Researcher: The target is a DUF3806 domain-containing protein from Oceanospirillaceae.

Target sequence: MYDFKSQQNFEIWKDKIPQKIDSLKSRLGGAIDFQKSDLDVIQALGNWILESFENISDIKSSPDIWDELSCFLGEVYKAKIDGFWDINLDPNNKSDVYFSVPVVCKEPPVTCPSRTITTHISRKNPDFLIESVKKQMKRFGKL

Starting nanobody, numbered sequentially along the chain: EVQLVESGGGVVQPGGSLRLSCVASRIDYPLQIIAWYRQTPGNQRDWLATITRRRYATYADSVKGRFTVSRDNAKNTVYLQMNSLRPEDTALYYCRDIVEDYWGQGTLVTVSS

Computed backbone of the complex, before any changes:
């Protein structure tokens, strides 16, 4: 899904995150109550994602909604752990599993929201997303 | 290039029923996740119901118990069954494929005595 060619392209992507979240809310409007707390929304999204996508190929063939879900999840991680978005574009480190993929970090190891979404689908556990967020909160003394 | 097409709108008396249909303009596009909306003059589109690929359905409180969304994958068609219709259900009804963000042009439902 992601293949950023430059740091500038990544910064542009970050600047569009609020718009992507608004688009997600438009797509899911009514089915998900975005007025609830972030953790309640993540719990509801956990169920919704498993009802909507049977396997990883279903979401990979739908890159716009995958990106929007990743942006929302990443913003929740960022807010909950006082983290930041980051990316690895170092041409001498292309073996990094997250090369050219947006991650949320406070300190290593980083969190990759787009991979958390695909792992959630493959695990078939409706609580995987909320547990992933809570695990990062506990790691940084926020829960 | 893909548009959705609603059909089945019309004029009906209060308490009556209508069944709306949603199809894709291209026979080779399988409908993915379909939401129904309605719009009255001067207002934003209101979400009514969503049906997932796995036939999981959710509904707005205003229509729960009266409207049923369903799908027939062999016909590549999504339906909105509207029962116990009221004058306030008069609106332009849209379907939307929320995965690719395709919309229909709408079908008019008028509920009047």
């Amino acid at each position: 899904m992601y293949d950023f060619k430059s740091q500038q392209n990544f910064e542009i992507w970050k600047d569009k995150i609020p718009q992507k979240i608004d688009s997600l809310k438009s797509r899911l409007g009514g089915a998900i109550d975005f007025q609830k707390s972030d953790l309640d929304v993540i719990q509801a999204l956990g169920n919704w994602i498993l009802e909507s996508f049977e396997n990883i190929s279903d979401i990979k063939s739908s890159p716009d909604i995958w990106d929007e879900l990743s942006c929302f999840l990443g913003e929740v991680y960022k807010a909950k752990i006082d983290g930041f978005w980051d990316i690895n574009l170092d041409p001498n480190n292309k073996s990094d599993v997250y090369f050219s993929v947006p991650v949320v970090c406070k300190e290593p190891p980083v969190t990759c929201p787009s991979r958390t979404i695909t792992t959630h689908i493959s695990r078939k556990n409706p609580d995987f997303l909320i547990e992933s967020v809570k695990k990062q909160m506990k790691r940084f003394g926020k829960l | 290039e893909v548009q959705l097409v609603e059909s089945g709108g019309g004029v009906v008396q209060p308490g009556g029923s209508l069944r709306l249909s949603c199809v894709a303009s291209r026979i080779d596009y399988p409908l993915q996740i379909i939401a129904w909306y309605r719009q009255t003059p001067g207002n934003q589109r209101d979400w009514l119901a969503t049906i997932t690929r796995r036939r999981y359905a959710t509904y707005a409180d205003s229509v729960k118990g009266r409207f049923t969304v369903s799908r027939d994958n062999a016909k590549n068609t999504v339906y909105l069954q509207m029962n116990s219709l009221r004058p306030e259900d008069t609106a332009l009804y849209y379907c939307r494929d929320i995965v690719e963000d395709y919309w229909g042009q709408g079908t008019l439902v008028t509920v009047s005595s």

Modeller: All structures and changes in binding here are predictions, not measurements.

Researcher: What does R53->M in the binder's CDR2 do?

Modeller: Predicted affinity falls. Binder R53 hydrogen-bonds to the backbone of target S52 and lies against target F53. Methionine lacks arginine's side-chain donors, which may matter here, but the variant cannot be placed reliably, so its contacts are unknown. The starting design remains the incumbent.

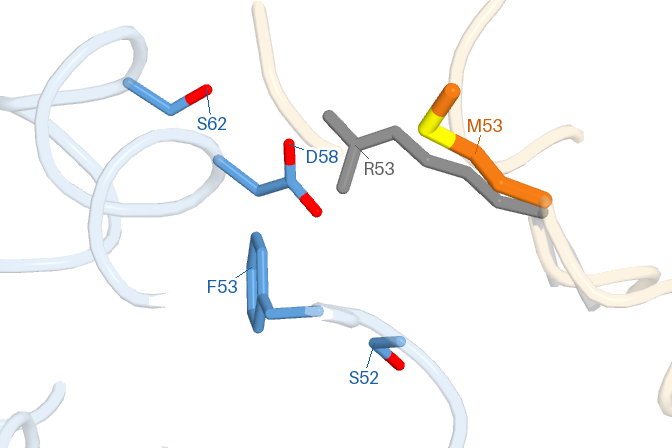
R53->M near target S52, F53, D58 and S62, with the old side chain gray, the new one orange and target residues blue. Only one of the repeated predictions is pictured each time, with dashes for its possible hydrogen bonds; some don't hold up in repeat predictions, and the text doesn't count them.

Researcher: What about R54->S in CDR2, with I98->Q and D101->W in CDR3?

Modeller: That variant ranks far worse. In the incumbent, R54 rests on target E51, I98 meets target W48 and bonds through its backbone to target R27, and D101 grazes that arginine. No dependable complex emerges. Shortening position 54, making 98 polar or enlarging 101 could each be responsible.

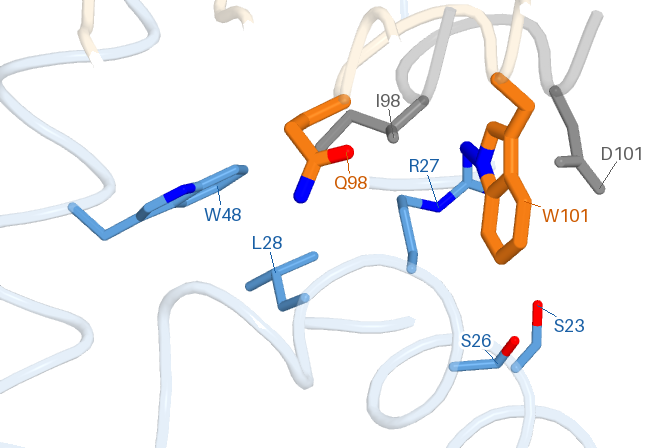
I98->Q and D101->W with target S23, S26, R27, L28 and W48.

Researcher: And T52->L in CDR2?

Modeller: Predicted binding is reduced. Binder T52 hydrogen-bonds to the backbone of target E51 and nestles against target E51 and S52. Leucine is larger and has no hydroxyl, so it probably suits this polar spot poorly, though its placement is uncertain.

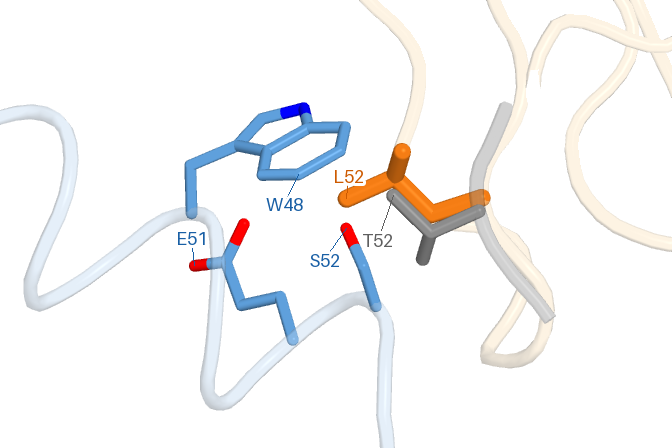
T52->L beside target W48, E51 and S52.

Researcher: How does R96->K in CDR3 fare?

Modeller: By the model, it is less likely to bind. Binder R96 hydrogen-bonds to both the backbone and side chain of target S26. The lysine variant has no trustworthy arrangement to inspect, but it keeps the charge, suggesting that arginine's reach and spread of donors matter.

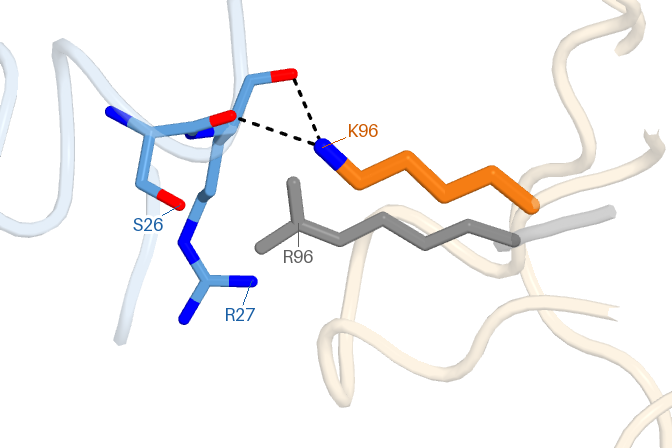
R96->K beside target S26 and R27.

Researcher: Suppose T52->L comes with R55->G and Y56->F, all in CDR2.

Modeller: The combination is expected to reduce affinity. The hydroxyl of binder T52 goes again, as does that of Y56, which leans on target E51. Binder R55 has no lasting contact to lose. The binding geometry is unresolved, and since T52->L ranks worse alone, this says little about the other substitutions.

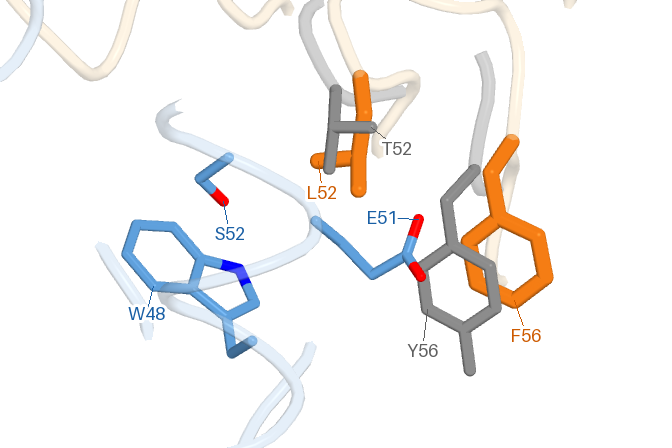
T52->L and Y56->F with target W48, E51 and S52.

Researcher: What happens with T52->M, T58->P and D101->T?

Modeller: Predicted affinity falls sharply, and the model settles on no clear complex. Methionine cannot supply threonine's hydroxyl near target E51. Binder T58 only brushes target A31, but proline could distort the end of CDR2, and position 101 loses its charge near target R27. These effects cannot be separated.

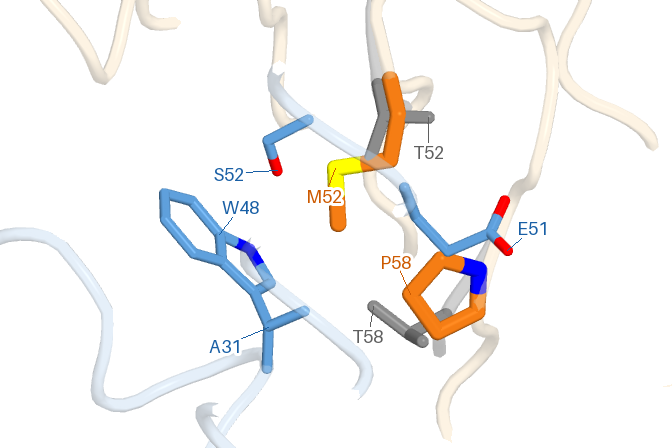
T52->M and T58->P with target A31, W48, E51 and S52.

Researcher: What of R96->T?

Modeller: It ranks far worse, with no reliable placement. Threonine is probably too short to make arginine's hydrogen bonds to target S26. It also lacks the charge that lysine keeps, which may explain the steeper drop.

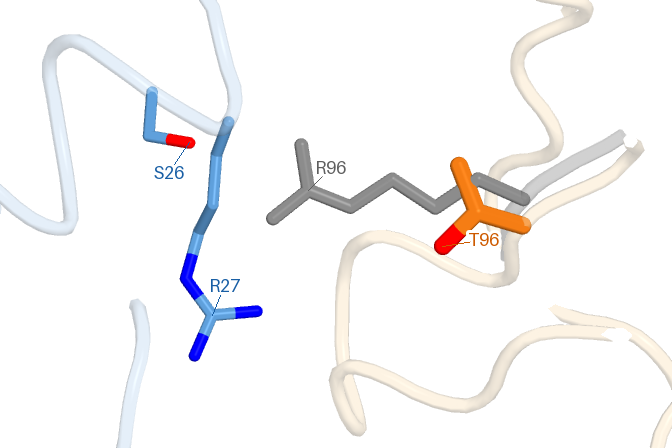
R96->T beside target S26 and R27.

Researcher: And D101->S alone?

Modeller: Predicted binding is reduced, so the starting design is still the incumbent. Binder D101 hardly meets target R27, and the variant's position is uncertain, so contacts do not explain this. The negative charge may help from a distance.

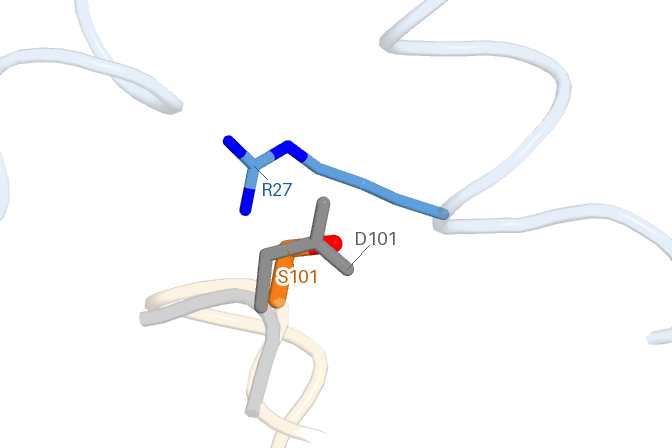
D101->S near target R27.

Researcher: What does E100->K in CDR3 do?

Modeller: Predicted affinity rises, and this becomes the incumbent. Binder E100 only skims target R27 and S61, whereas lysine hydrogen-bonds to the backbone of that serine. Its amine can donate to a carbonyl, as a carboxylate cannot, which plausibly explains the gain. Binder R53 also comes to rest on target D58.

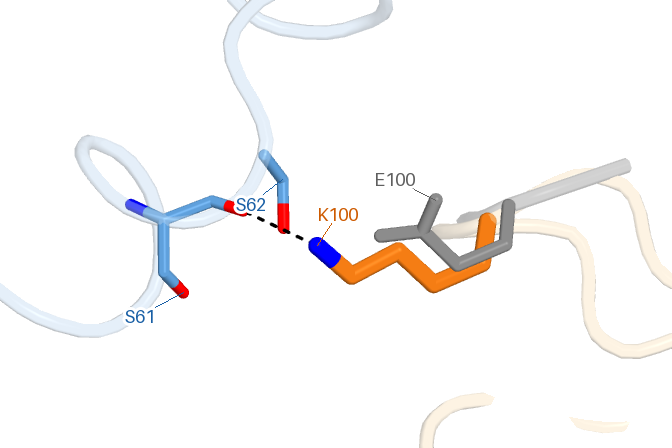
E100->K beside target S61 and S62.

Researcher: How about I33->N in CDR1?

Modeller: This is expected to enhance affinity, and it is carried forward with K100. Binder I33 sits against target W48 and S52. Asparagine gives up the tryptophan but hydrogen-bonds to the serine, suggesting that a polar partner suits it better. Binder V99 also gains contact with target F53, while binder R53 loses its backbone bond to target S52 and its packing on target D58.

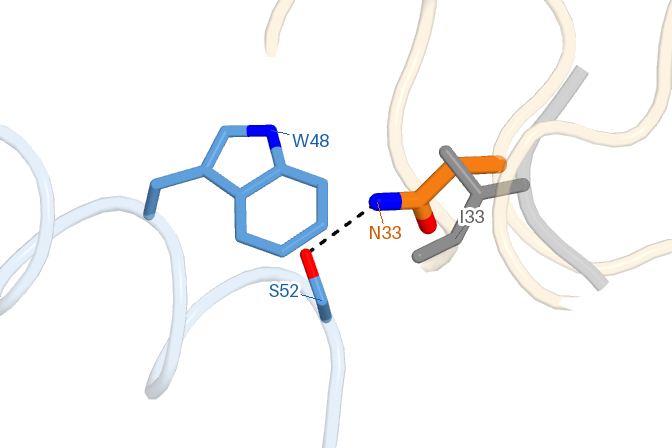
I33->N beside target W48 and S52.

Researcher: What about Q32->G and N33->I in CDR1, with T58->S in CDR2?

Modeller: That is much less likely to bind, by the model. Isoleucine returns to target W48 and forfeits the hydrogen bond from position 33 to target S52. Binder R53 regains its bond to that serine's backbone, but binder R54 leaves target E51. Contacts at binder positions 32 and 58 stay negligible. The reversal at 33 probably contributes, though glycine might also loosen the loop.

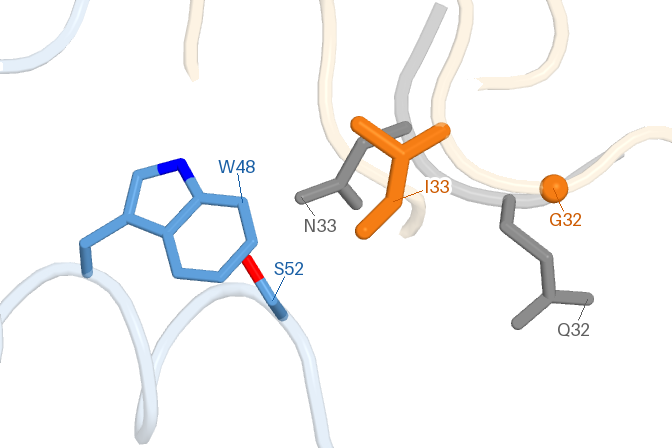
N33->I and Q32->G with target W48 and S52.

Researcher: And R53->Y, Y56->H and D101->E together?

Modeller: Predicted binding is greatly reduced. In the incumbent, binder R53 forms a salt bridge with target D58, whereas tyrosine merely grazes target E51. Histidine keeps position 56 against that glutamate. Binder E101 gains a salt bridge with target R27, while binder I98 stops packing on it. The new charge pair apparently cannot offset the rest, but no substitution is isolated.

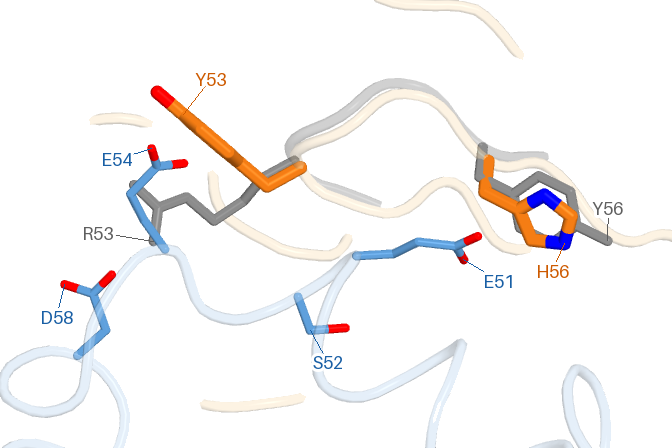
R53->Y and Y56->H with target E51, S52, E54 and D58.

Researcher: What comes of N33->S, R53->M and R54->K?

Modeller: Predicted binding is improved, making this the incumbent. Serine keeps the hydrogen bond from position 33 to target S52. Binder M53 gives up the salt bridge with target D58, but lies against target S52 and bonds backbone to backbone with target E51. Where binder R54 only leans on E51, K54 also bonds backbone to backbone with it, packs against target L50, hydrogen-bonds to that leucine's backbone and forms a salt bridge with target E54. Binder T52 regains its bond to the E51 backbone.

CDR2 seems to seat more closely, though no single substitution can take the credit. R53->M ranks worse alone in the starting design, so its effect probably depends on its surroundings.

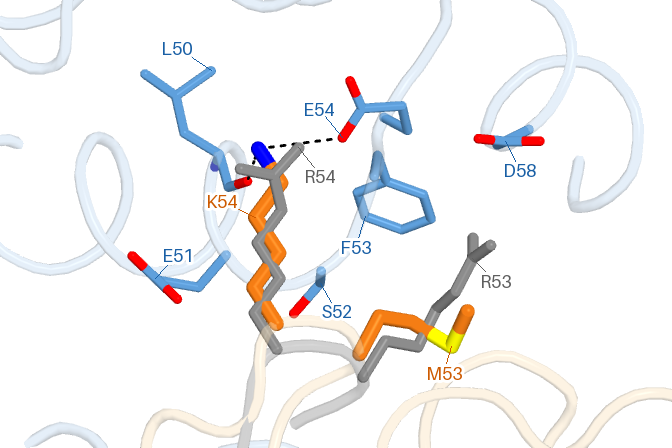
R54->K and R53->M with target L50, E51, S52, F53, E54 and D58.

Researcher: What does I98->F do?

Modeller: Predicted affinity drops steeply. Binder I98 fits against target W48 while its backbone bonds to target R27. Phenylalanine is also hydrophobic, but its ring may be too bulky to preserve that fit. The model offers no firm arrangement to confirm this.

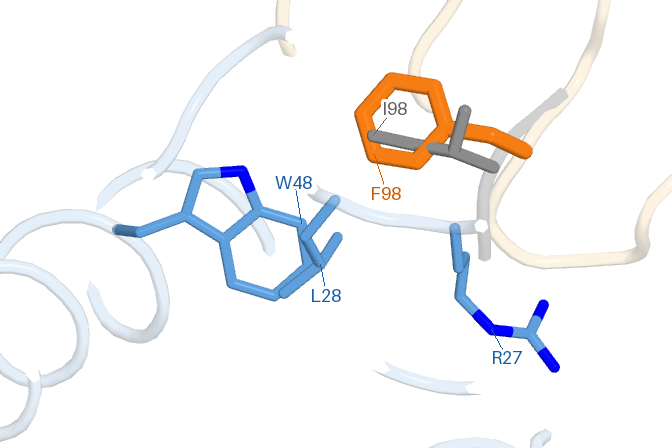
I98->F beside target R27, L28 and W48.

Researcher: And T52->L on the present incumbent?

Modeller: It ranks far worse. Leucine touches target W48 and E51 but loses threonine's hydrogen bond to the E51 backbone. Binder M53 loses its backbone bond to E51 and its contact with target S52, and binder K54 no longer packs on target L50. The larger side chain appears to unseat its neighbours.

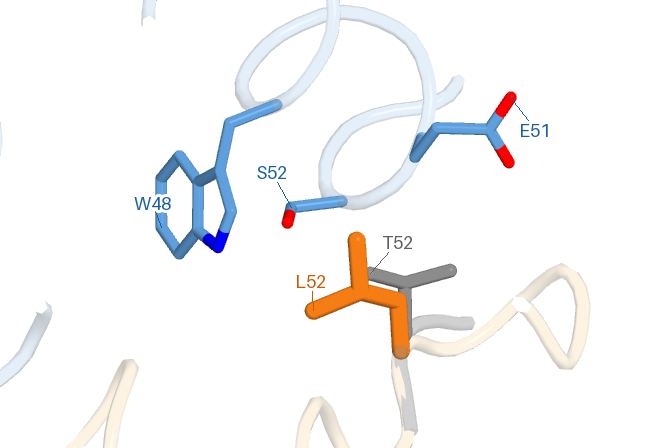
T52->L beside target W48, E51 and S52.

Researcher: Which design is best overall?

Modeller: The one carrying I33->S, R53->M, R54->K and E100->K. It ranks far better than the start, and its interface is predicted with confidence.

Final sequence: EVQLVESGGGVVQPGGSLRLSCVASRIDYPLQSIAWYRQTPGNQRDWLATITMKRYATYADSVKGRFTVSRDNAKNTVYLQMNSLRPEDTALYYCRDIVKDYWGQGTLVTVSS

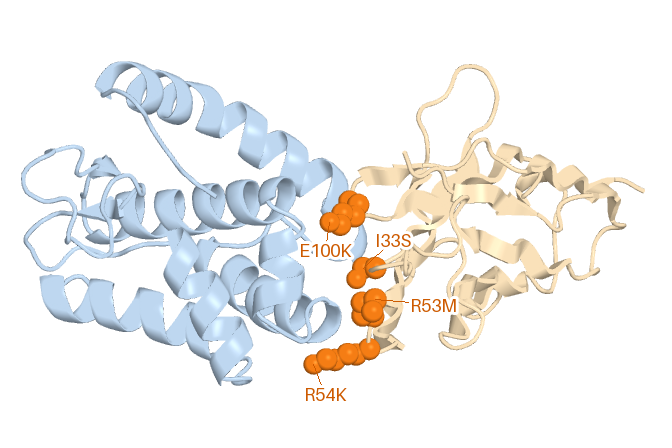
The final complex, with the target pale blue, the binder pale orange and side chains that differ from the start as orange spheres.

Researcher: What does this target want from a binder?

Modeller: The predictions favor hydrogen bonds, many to the target's backbone, supported by modest hydrophobic packing. Along target L50 to E54, they favor a small polar residue at binder position 33, threonine at 52, and M53 with K54, a pair supported only alongside S33. Binder Y56 rests on target E51 and framework W47 covers target G30 and A31, though neither is varied alone.

In CDR3, they favor arginine at 96 for target S26, isoleucine at 98 against target W48, and lysine at 100 for target S61 and S62. The backbones of binder I98 and V99 hold target R27, and aspartate is preferred to serine at 101. The changes to avoid, by the model, are a larger hydrophobic residue at 52, a shorter side chain at 96 and an aromatic ring at 98.